Substitutions in a nanobody modelled against an XRE-family transcriptional regulator

The target is a Paenibacillaceae transcriptional regulator containing an XRE-family helix-turn-helix domain.

Target sequence: MSLGKRLRQLRRQRKWSQEQVARQIGVTRSAYSHYEINSRQPVYDTICKLSVLFEVSIDYLINPDIEDVEPVKTKILLQLWQAMDEVDKDHTLNMMAHVVKQSTAEEY

Starting nanobody, numbered sequentially along the chain: QVQLQESGGGLVQPGGSLRLSCAASGSLIILYRMGWYRQPPGKQREWVATINILGETLYADSVKGRFAISRDNAKNTVYLQMNDLKPEDTAVYYCNADTPSSNSWGQGTQVTVSS

In silico complex, binder last:
Amino acid sequence: MSLGKRLRQLRRQRKWSQEQVARQIGVTRSAYSHYEINSRQPVYDTICKLSVLFEVSIDYLINPDIEDVEPVKTKILLQLWQAMDEVDKDHTLNMMAHVVKQSTAEEY
Amino acid sequence: QVQLQESGGGLVQPGGSLRLSCAASGSLIILYRMGWYRQPPGKQREWVATINILGETLYADSVKGRFAISRDNAKNTVYLQMNDLKPEDTAVYYCNADTPSSNSWGQGTQVTVSS
């Protein structure tokens, strides 16, 4: 997947305008729009700001073969997990399993 | 739903300092990209600073080097340390909590920088 397509998906998921993204990375809306259609490549400093803004790795942004979209949330999940005792871990897994199954009538 | 309450605003002389606080309830700030925005008199709201869930920060050019965003996960609170304040920093400051699926705002705190 191209850099531009990834930027568009990340922005749309958060329901942000191109103007909102451009402001936070220090570029014009026009420049950002060109990043999304791959007609202009952002410089490294801008790629770093996009990584911070969207909470994704630089590798995810620049390497089309990378599949992992949310490594940052995985790190937070692991930190929370490590802070739980075994009873709370079991309860949490049960709750997560129910959330995953909510779209089907079959839970078990 | 996270609920946000800003505090720490006030009147300060140019060159002075203030620390804004944003106390969160209803959810944990470690789950959110947190930010500060401000609305100067008669102008549109503008972005000031961001701290992401990894603790990495971004700043608007107009405040870089003078302002510092930080968080205290134990107190469930985000801070904005404002140094070397200028009259153009006069605004209502808003705290923001953001995820891909939700976006929440505080009610704002007034900062006035004047002699």
């Amino acid at each position: 997947m191209s850099l531009g397509k990834r930027l568009r998906q990340l922005r749309r998921q958060r329901k942000w305008s191109q103007e909102q993204v451009a402001r936070q990375i220090g570029v014009t809306r026009s420049a950002y729009s060109h990043y999304e259609i791959n007609s202009r490549q952002p410089v490294y400093d801008t790629i770093c700001k996009l990584s911070v803004l969207f909470e994704v790795s630089i590798d995810y942004l620049i390497n089309p073969d990378i599949e992992d979209v949310e490594p940052v949330k995985t790190k937070i999940l692991l930190q929370l997990w490590q802070a739980m005792d075994e009873v709370d871990k079991d309860h949490t897994l049960n709750m997560m399993a129910h959330v995953v199954k909510q779209s089907t009538a079959e839970e078990y | 739903q996270v609920q946000l309450q800003e505090s720490g605003g006030g009147l300060v002389q140019p060159g002075g300092s203030l620390r804004l606080s944003c106390a969160a309830s209803g959810s944990l700030i470690i789950l959110y990209r947190m930010g500060w925005y401000r609305q100067p008199p008669g102008k549109q709201r503008e972005w000031v600073a961001t701290i992401n869930i990894l603790g990495e920060t971004l700043y608007a050019d107009s405040v870089k080097g003078r302002f510092a965003i930080s968080r205290d996960n134990a107190k469930n609170t985000v801070y904005l340390q404002m140094n070397d304040l200028k009259p153009e920093d006069t605004a209502v400051y808003y705290c923001n909590a953001d995820t891909p699926s939700s976006n929440s705002w505080g009610q704002g705190t007034q900062v006035t920088v004047s002699s």

Nothing here is measured in a laboratory: every structure is computed, and every effect is judged from the predicted interface.

If N52M is engineered into the starting design, which serves as the template, the target is predicted to find it a far looser partner. Binder N52, in CDR2, hydrogen-bonds to the backbone of target V52 and lies against target E55. The variant has no reliable modelled placement, plausibly because methionine cannot supply that hydrogen bond.

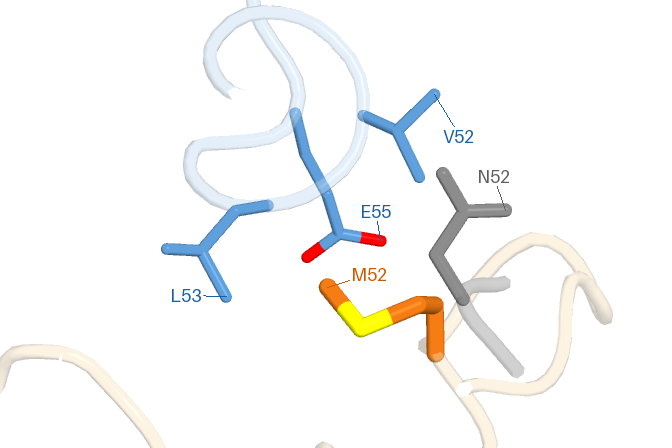
N52M near target V52, L53 and E55, with the old side chain gray, the new one orange and target residues blue. Dashes in these pictures mark polar contacts in a single prediction; a bond that most other predictions lack is treated as absent in the text.

The E56Y variant is expected to bind about as well as the template, which is retained. In CDR2, tyrosine rests against target V52 just as glutamate does. Binder I30 gains contact with target I76, and binder L54 with target K75 and I76, without evident benefit. Position 56 does not appear to need its charge.

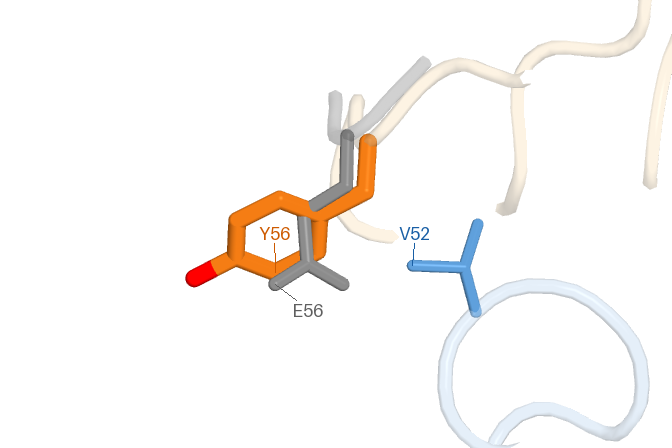
E56Y beside target V52.

With L31F/R33E/L54Y/P100G, the binder is expected to bind much less tightly. In the template's CDR1, L31 contacts target I76, while R33 lies against target W16 and hydrogen-bonds to target Q24. Binder L54 only grazes target K75, and P100, in CDR3, meets target Q13 and R14. The variant cannot be placed with confidence, and no single substitution can be blamed.

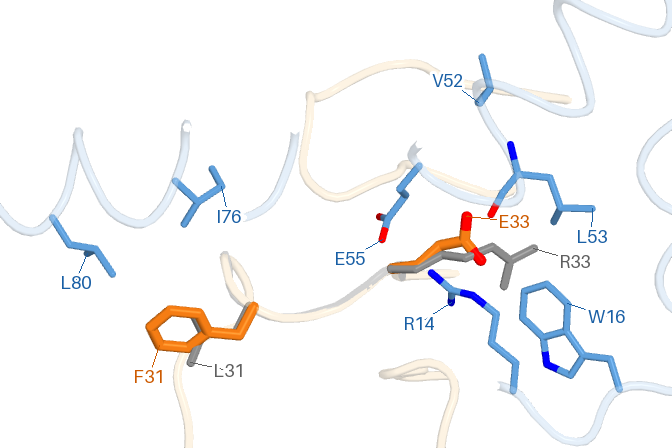
R33E and L31F laid onto the template's pose, near target R14, W16, E55, I76 and L80.

Put simply, L31Y/L54Y/L58K/P100A is predicted to make this binder stick far less tightly. Binder L58, in CDR2, normally covers a helical patch formed by target K49, V52 and L53. Lysine would bring a positive charge to that largely nonpolar patch, next to target K49. This is only one possible cause, since the substitutions come together and yield no dependable structure.

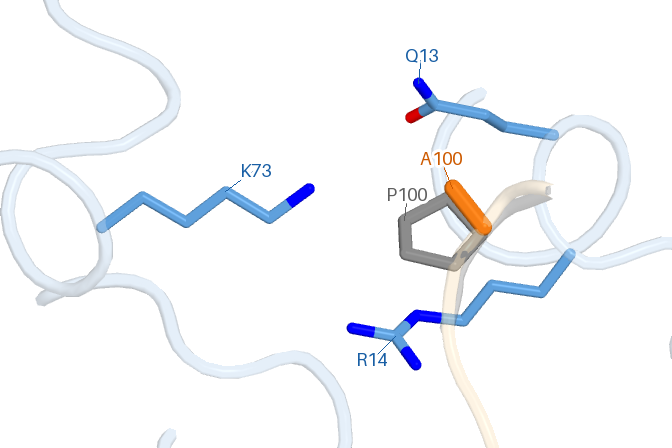
P100A laid onto the template's pose, near target Q13, R14 and K73.

If N52K is introduced, the target is expected to find the binder a much looser partner. No convincing complex emerges, although lysine could in principle pair with target E55. Like methionine, it is long and flexible, which suggests that the bond to the target V52 backbone depends on the short reach of asparagine's amide.

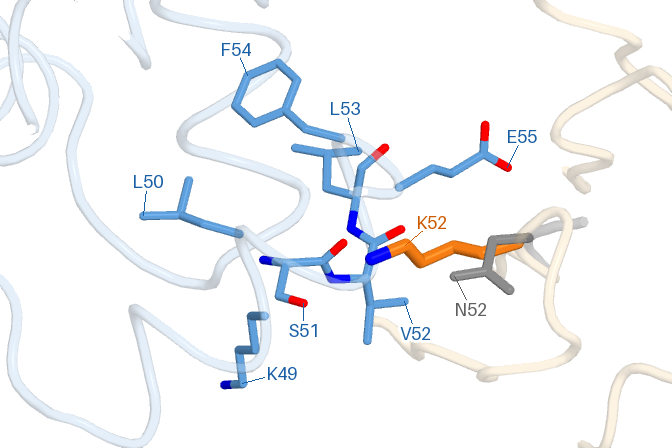
N52K laid onto the template's pose, beside target K49 through E55.

The L28S/R33I/I53L/P100W variant is predicted to bind far less avidly than the template. Binder L28 has no steady target contact, but I53, in CDR2, hydrogen-bonds through its backbone to target E55 and nestles against target E55, V72 and I76. The side chains facing target W16, Q13 and R14 change as well. With the placement uncertain, these effects cannot be separated.

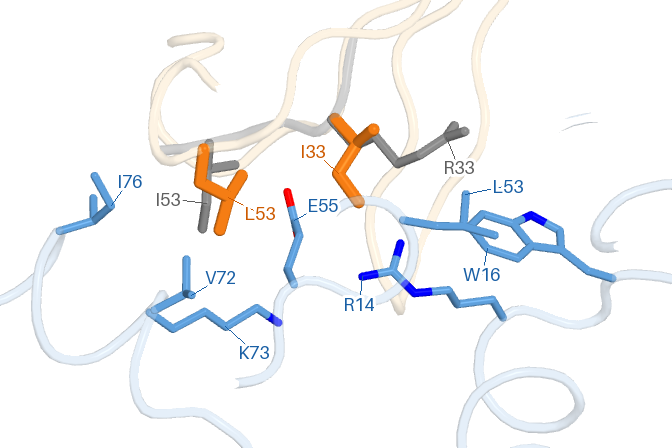
I53L and R33I laid onto the template's pose, near target R14, W16, E55, V72 and I76.

With L58I, the binder is expected to bind less tightly. Isoleucine keeps contact with target K49 and V52 but loses target L53. The hydrogen bond from binder T50 to target Q24 and the salt bridge from binder D98 to target R14 also disappear. A new salt bridge from binder D61 to target K49, and added contact between binder N52 and target V52, do not compensate. Shape seems to matter here, since branching nearer the backbone covers the patch less fully.

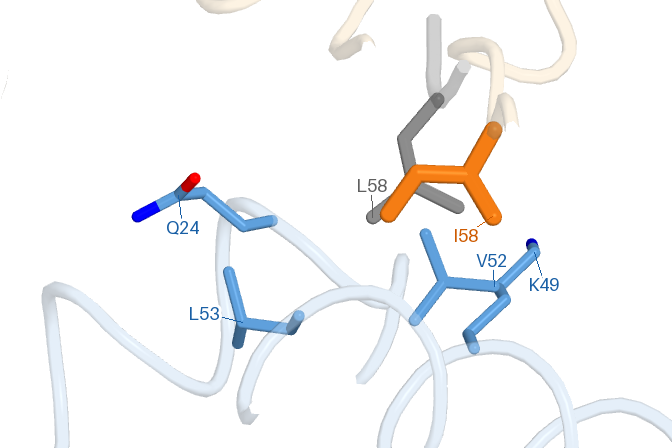
L58I with target Q24, K49, V52 and L53.

In the prediction, L31F/E56Y/D98V/P100N makes the binder stick much less tightly. Valine at CDR3 position 98 cannot form the template's salt bridge to target R14, and the residues facing target I76 and Q13 also change. E56Y is neutral alone, so suspicion falls on the other substitutions, but the complex is too poorly defined to choose among them.

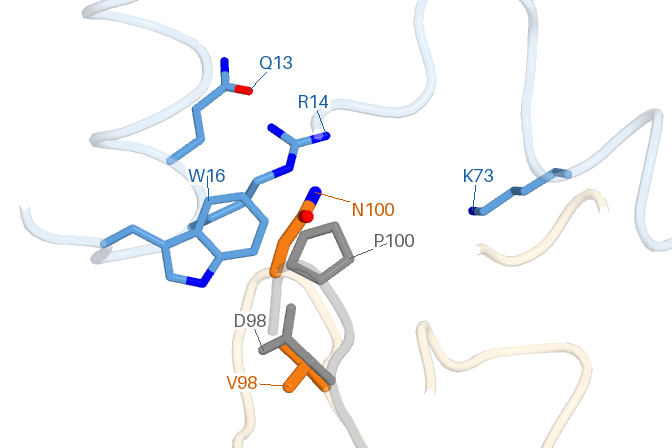
P100N and D98V near target Q13, R14, W16 and K73.

If R33S is built in, the target is predicted to find the binder a looser partner. Serine loses both the contact with target W16 and the hydrogen bond to target Q24, and merely brushes target E55. It is probably too short to reach the tryptophan ring, which sits in a target loop and offers a broad nonpolar surface.

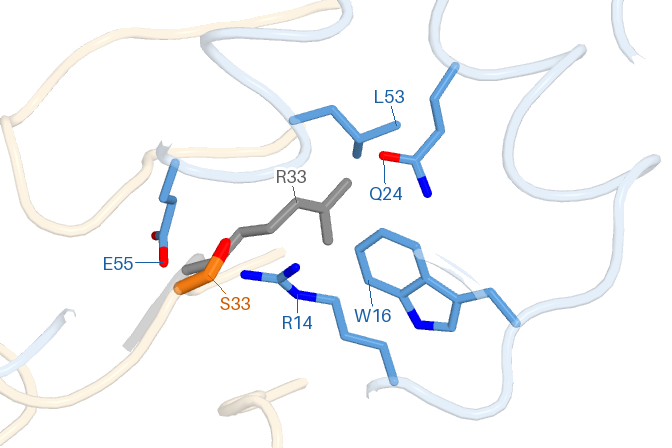
R33S among target R14, W16, Q24, L53 and E55.

The I53T variant is predicted to bind more avidly than the template, and it becomes the new template. Threonine keeps the backbone hydrogen bond to target E55 and adds another through its side chain. It gives up target V72 but stays against target E55 and I76, and binder I30 gains contact with I76. The likely advantage is that threonine preserves isoleucine's branched shape while offering a hydroxyl to the acidic loop residue.

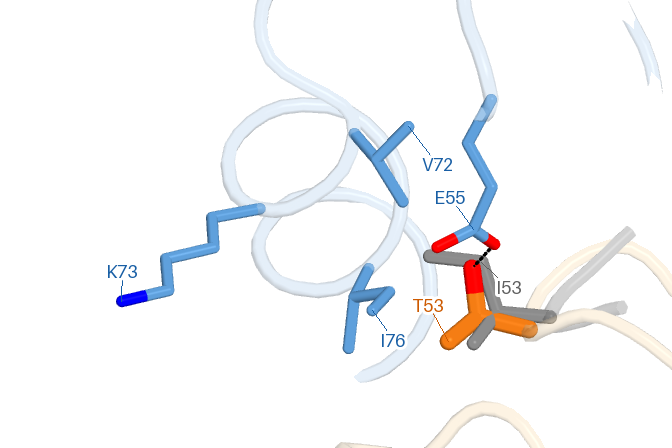
I53T with target E55, V72, K73 and I76.

With L58R added to this template, the binder is expected to bind far less tightly. Leucine's contacts with target K49, V52 and L53 give way to an unresolved placement. A long, positive side chain probably suits neither the nonpolar residues nor the neighbouring lysine. Together with L58I, this points to a need for both hydrophobicity and fit.

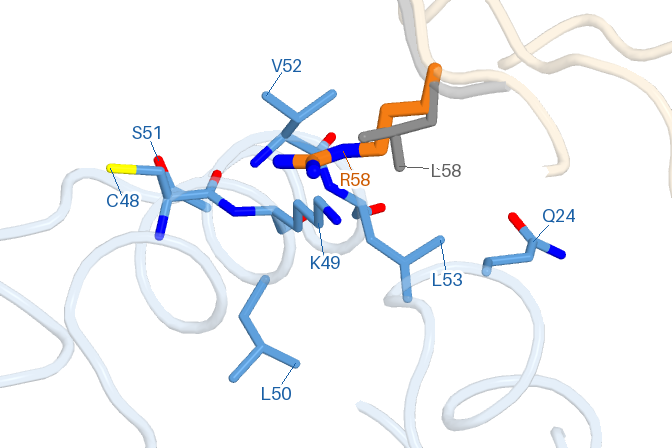
L58R laid onto the template's pose, beside target Q24 and C48 through L53.

Put simply, N52D is predicted to make the binder stick much less tightly, and it gives no trustworthy binding geometry. Aspartate is nearly the same size as asparagine, but it cannot donate a hydrogen bond to the target V52 backbone and would put a negative charge beside target E55. Taken with methionine and lysine, it suggests that size and amide chemistry are both needed.

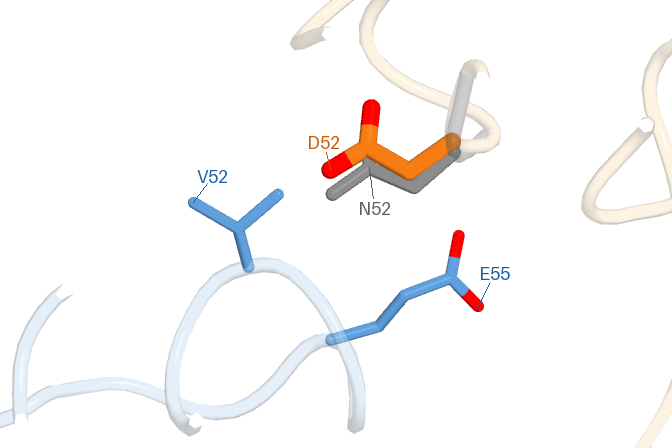
N52D beside target V52 and E55.

If T53F/T57K/L58T/P100Y is engineered in, the target is expected to find the binder a far looser partner. Phenylalanine removes the hydroxyl that bonds to target E55, and threonine shortens the side chain covering target V52 and L53. Binder T57 is only in marginal contact with target V52, while P100 meets target Q13 and R14. The variant finds no secure placement, so the cause remains open.

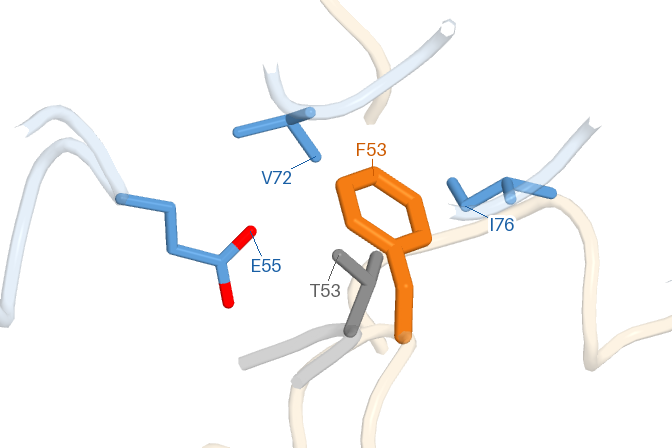
T53F near target E55, V72 and I76.

The R33L/E56G/D98N/P100L variant is predicted to bind more avidly than the template, and it is carried forward in its place. Binder L33 keeps the contact with target W16, although the hydrogen bonds to target Q24 from binder positions 33 and 37 are lost. Binder D98 only skims target W16 in the I53T template, whereas N98 settles against it and hydrogen-bonds to target R14. Binder L100 meets target Q13 and R14 as proline does, and G56 all but releases target V52. Uncharged side chains may suit the surface around W16 and R14, but the gain belongs to the set as a whole.

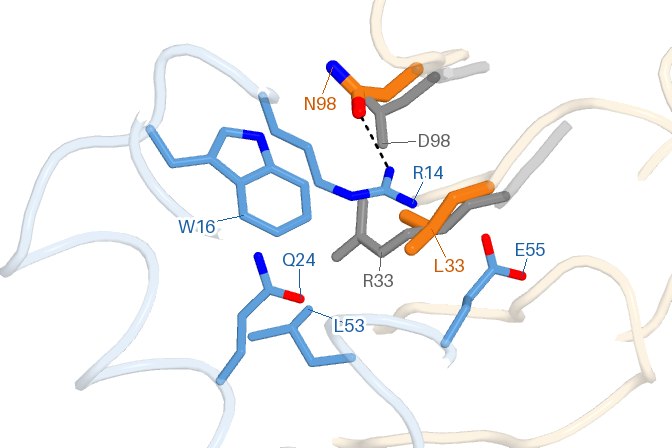
R33L and D98N among target R14, W16, Q24, L53 and E55.

With L33R/T53I/G56E/N98D, the binder is expected to bind much less tightly than the new template. These substitutions restore the starting sequence except for L100. Binder R33 still touches target W16 but sits close to the like charge of target R14, and D98 loses the hydrogen bond to R14 and most contact with W16. Binder I53 regains target V72 but lacks the side-chain bond to target E55. Binder E56 returns to target V52, and binder T50 loses its bond to target Q24. L100 alone evidently cannot sustain the predicted gains.

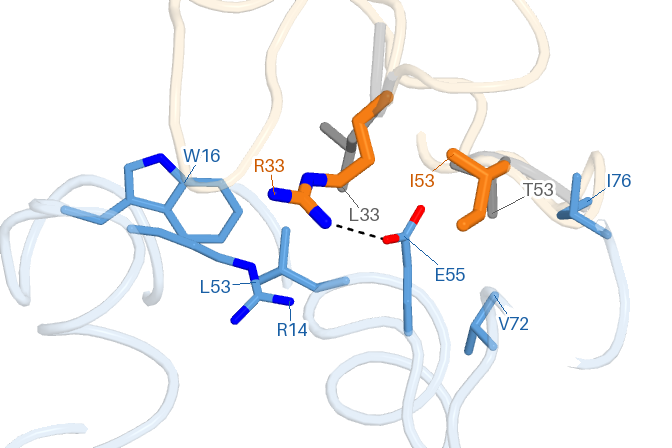
T53I and L33R near target R14, W16, L53, E55, V72 and I76.

Simply stated, N52K/T53Y/G56L/L58W is predicted to make the binder stick far less tightly, and the template stands. Larger side chains replace the CDR2 residues that bond to target V52 and E55 and cover target K49 and L53, and no credible complex results. N52K is very damaging by itself in the starting design and may suffice to explain this.

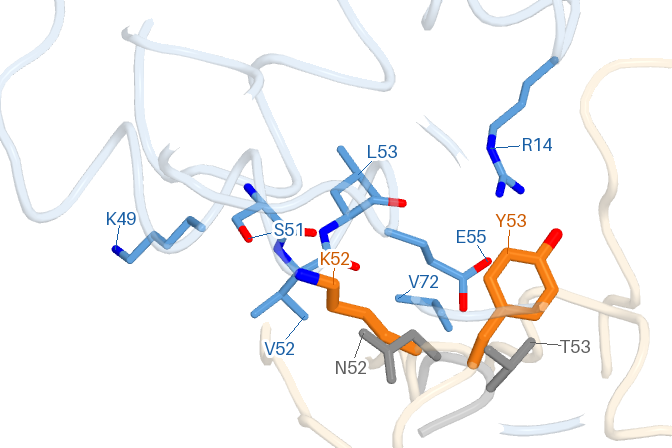
T53Y and N52K laid onto the template's pose, near target K49, V52, L53, E55 and V72.

The best design overall carries R33L/I53T/E56G/D98N/P100L. It is predicted to bind far better than the starting nanobody, although its modelled interface is only moderately confident.

Final sequence: QVQLQESGGGLVQPGGSLRLSCAASGSLIILYLMGWYRQPPGKQREWVATINTLGGTLYADSVKGRFAISRDNAKNTVYLQMNDLKPEDTAVYYCNANTLSSNSWGQGTQVTVSS

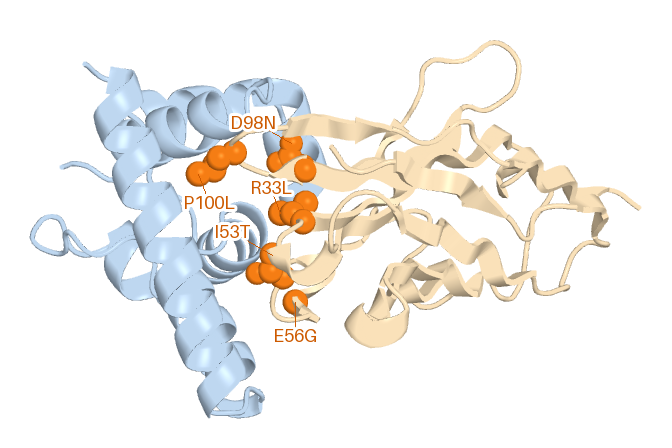
The whole final complex, with the target pale blue, the binder pale orange and side chains that differ from the start as orange spheres.

For this target, the predictions favor a closely fitted CDR2: asparagine at binder position 52 to bond to the target V52 backbone, threonine at 53 to bond to target E55, and leucine at 58 to cover target K49, V52 and L53. Position 56 is more permissive. Around target Q13, R14 and W16, they favor leucine at 33, asparagine at 98 and leucine at 100, which are supported only as a combination with glycine at 56. Binder W47 and T50 hold target Q24, binder I30 contacts target I76 and L80, and binder L54 contacts target V72, though none of these is tested alone.

The predictions argue against long or charged replacements at 52, against isoleucine or arginine at 58, and against a side chain at 33 too short to reach target W16. Aromatic residues at 31, 53, 54, 58 and 100 appear only in poorly scoring combinations, so they warrant caution without being individually ruled out.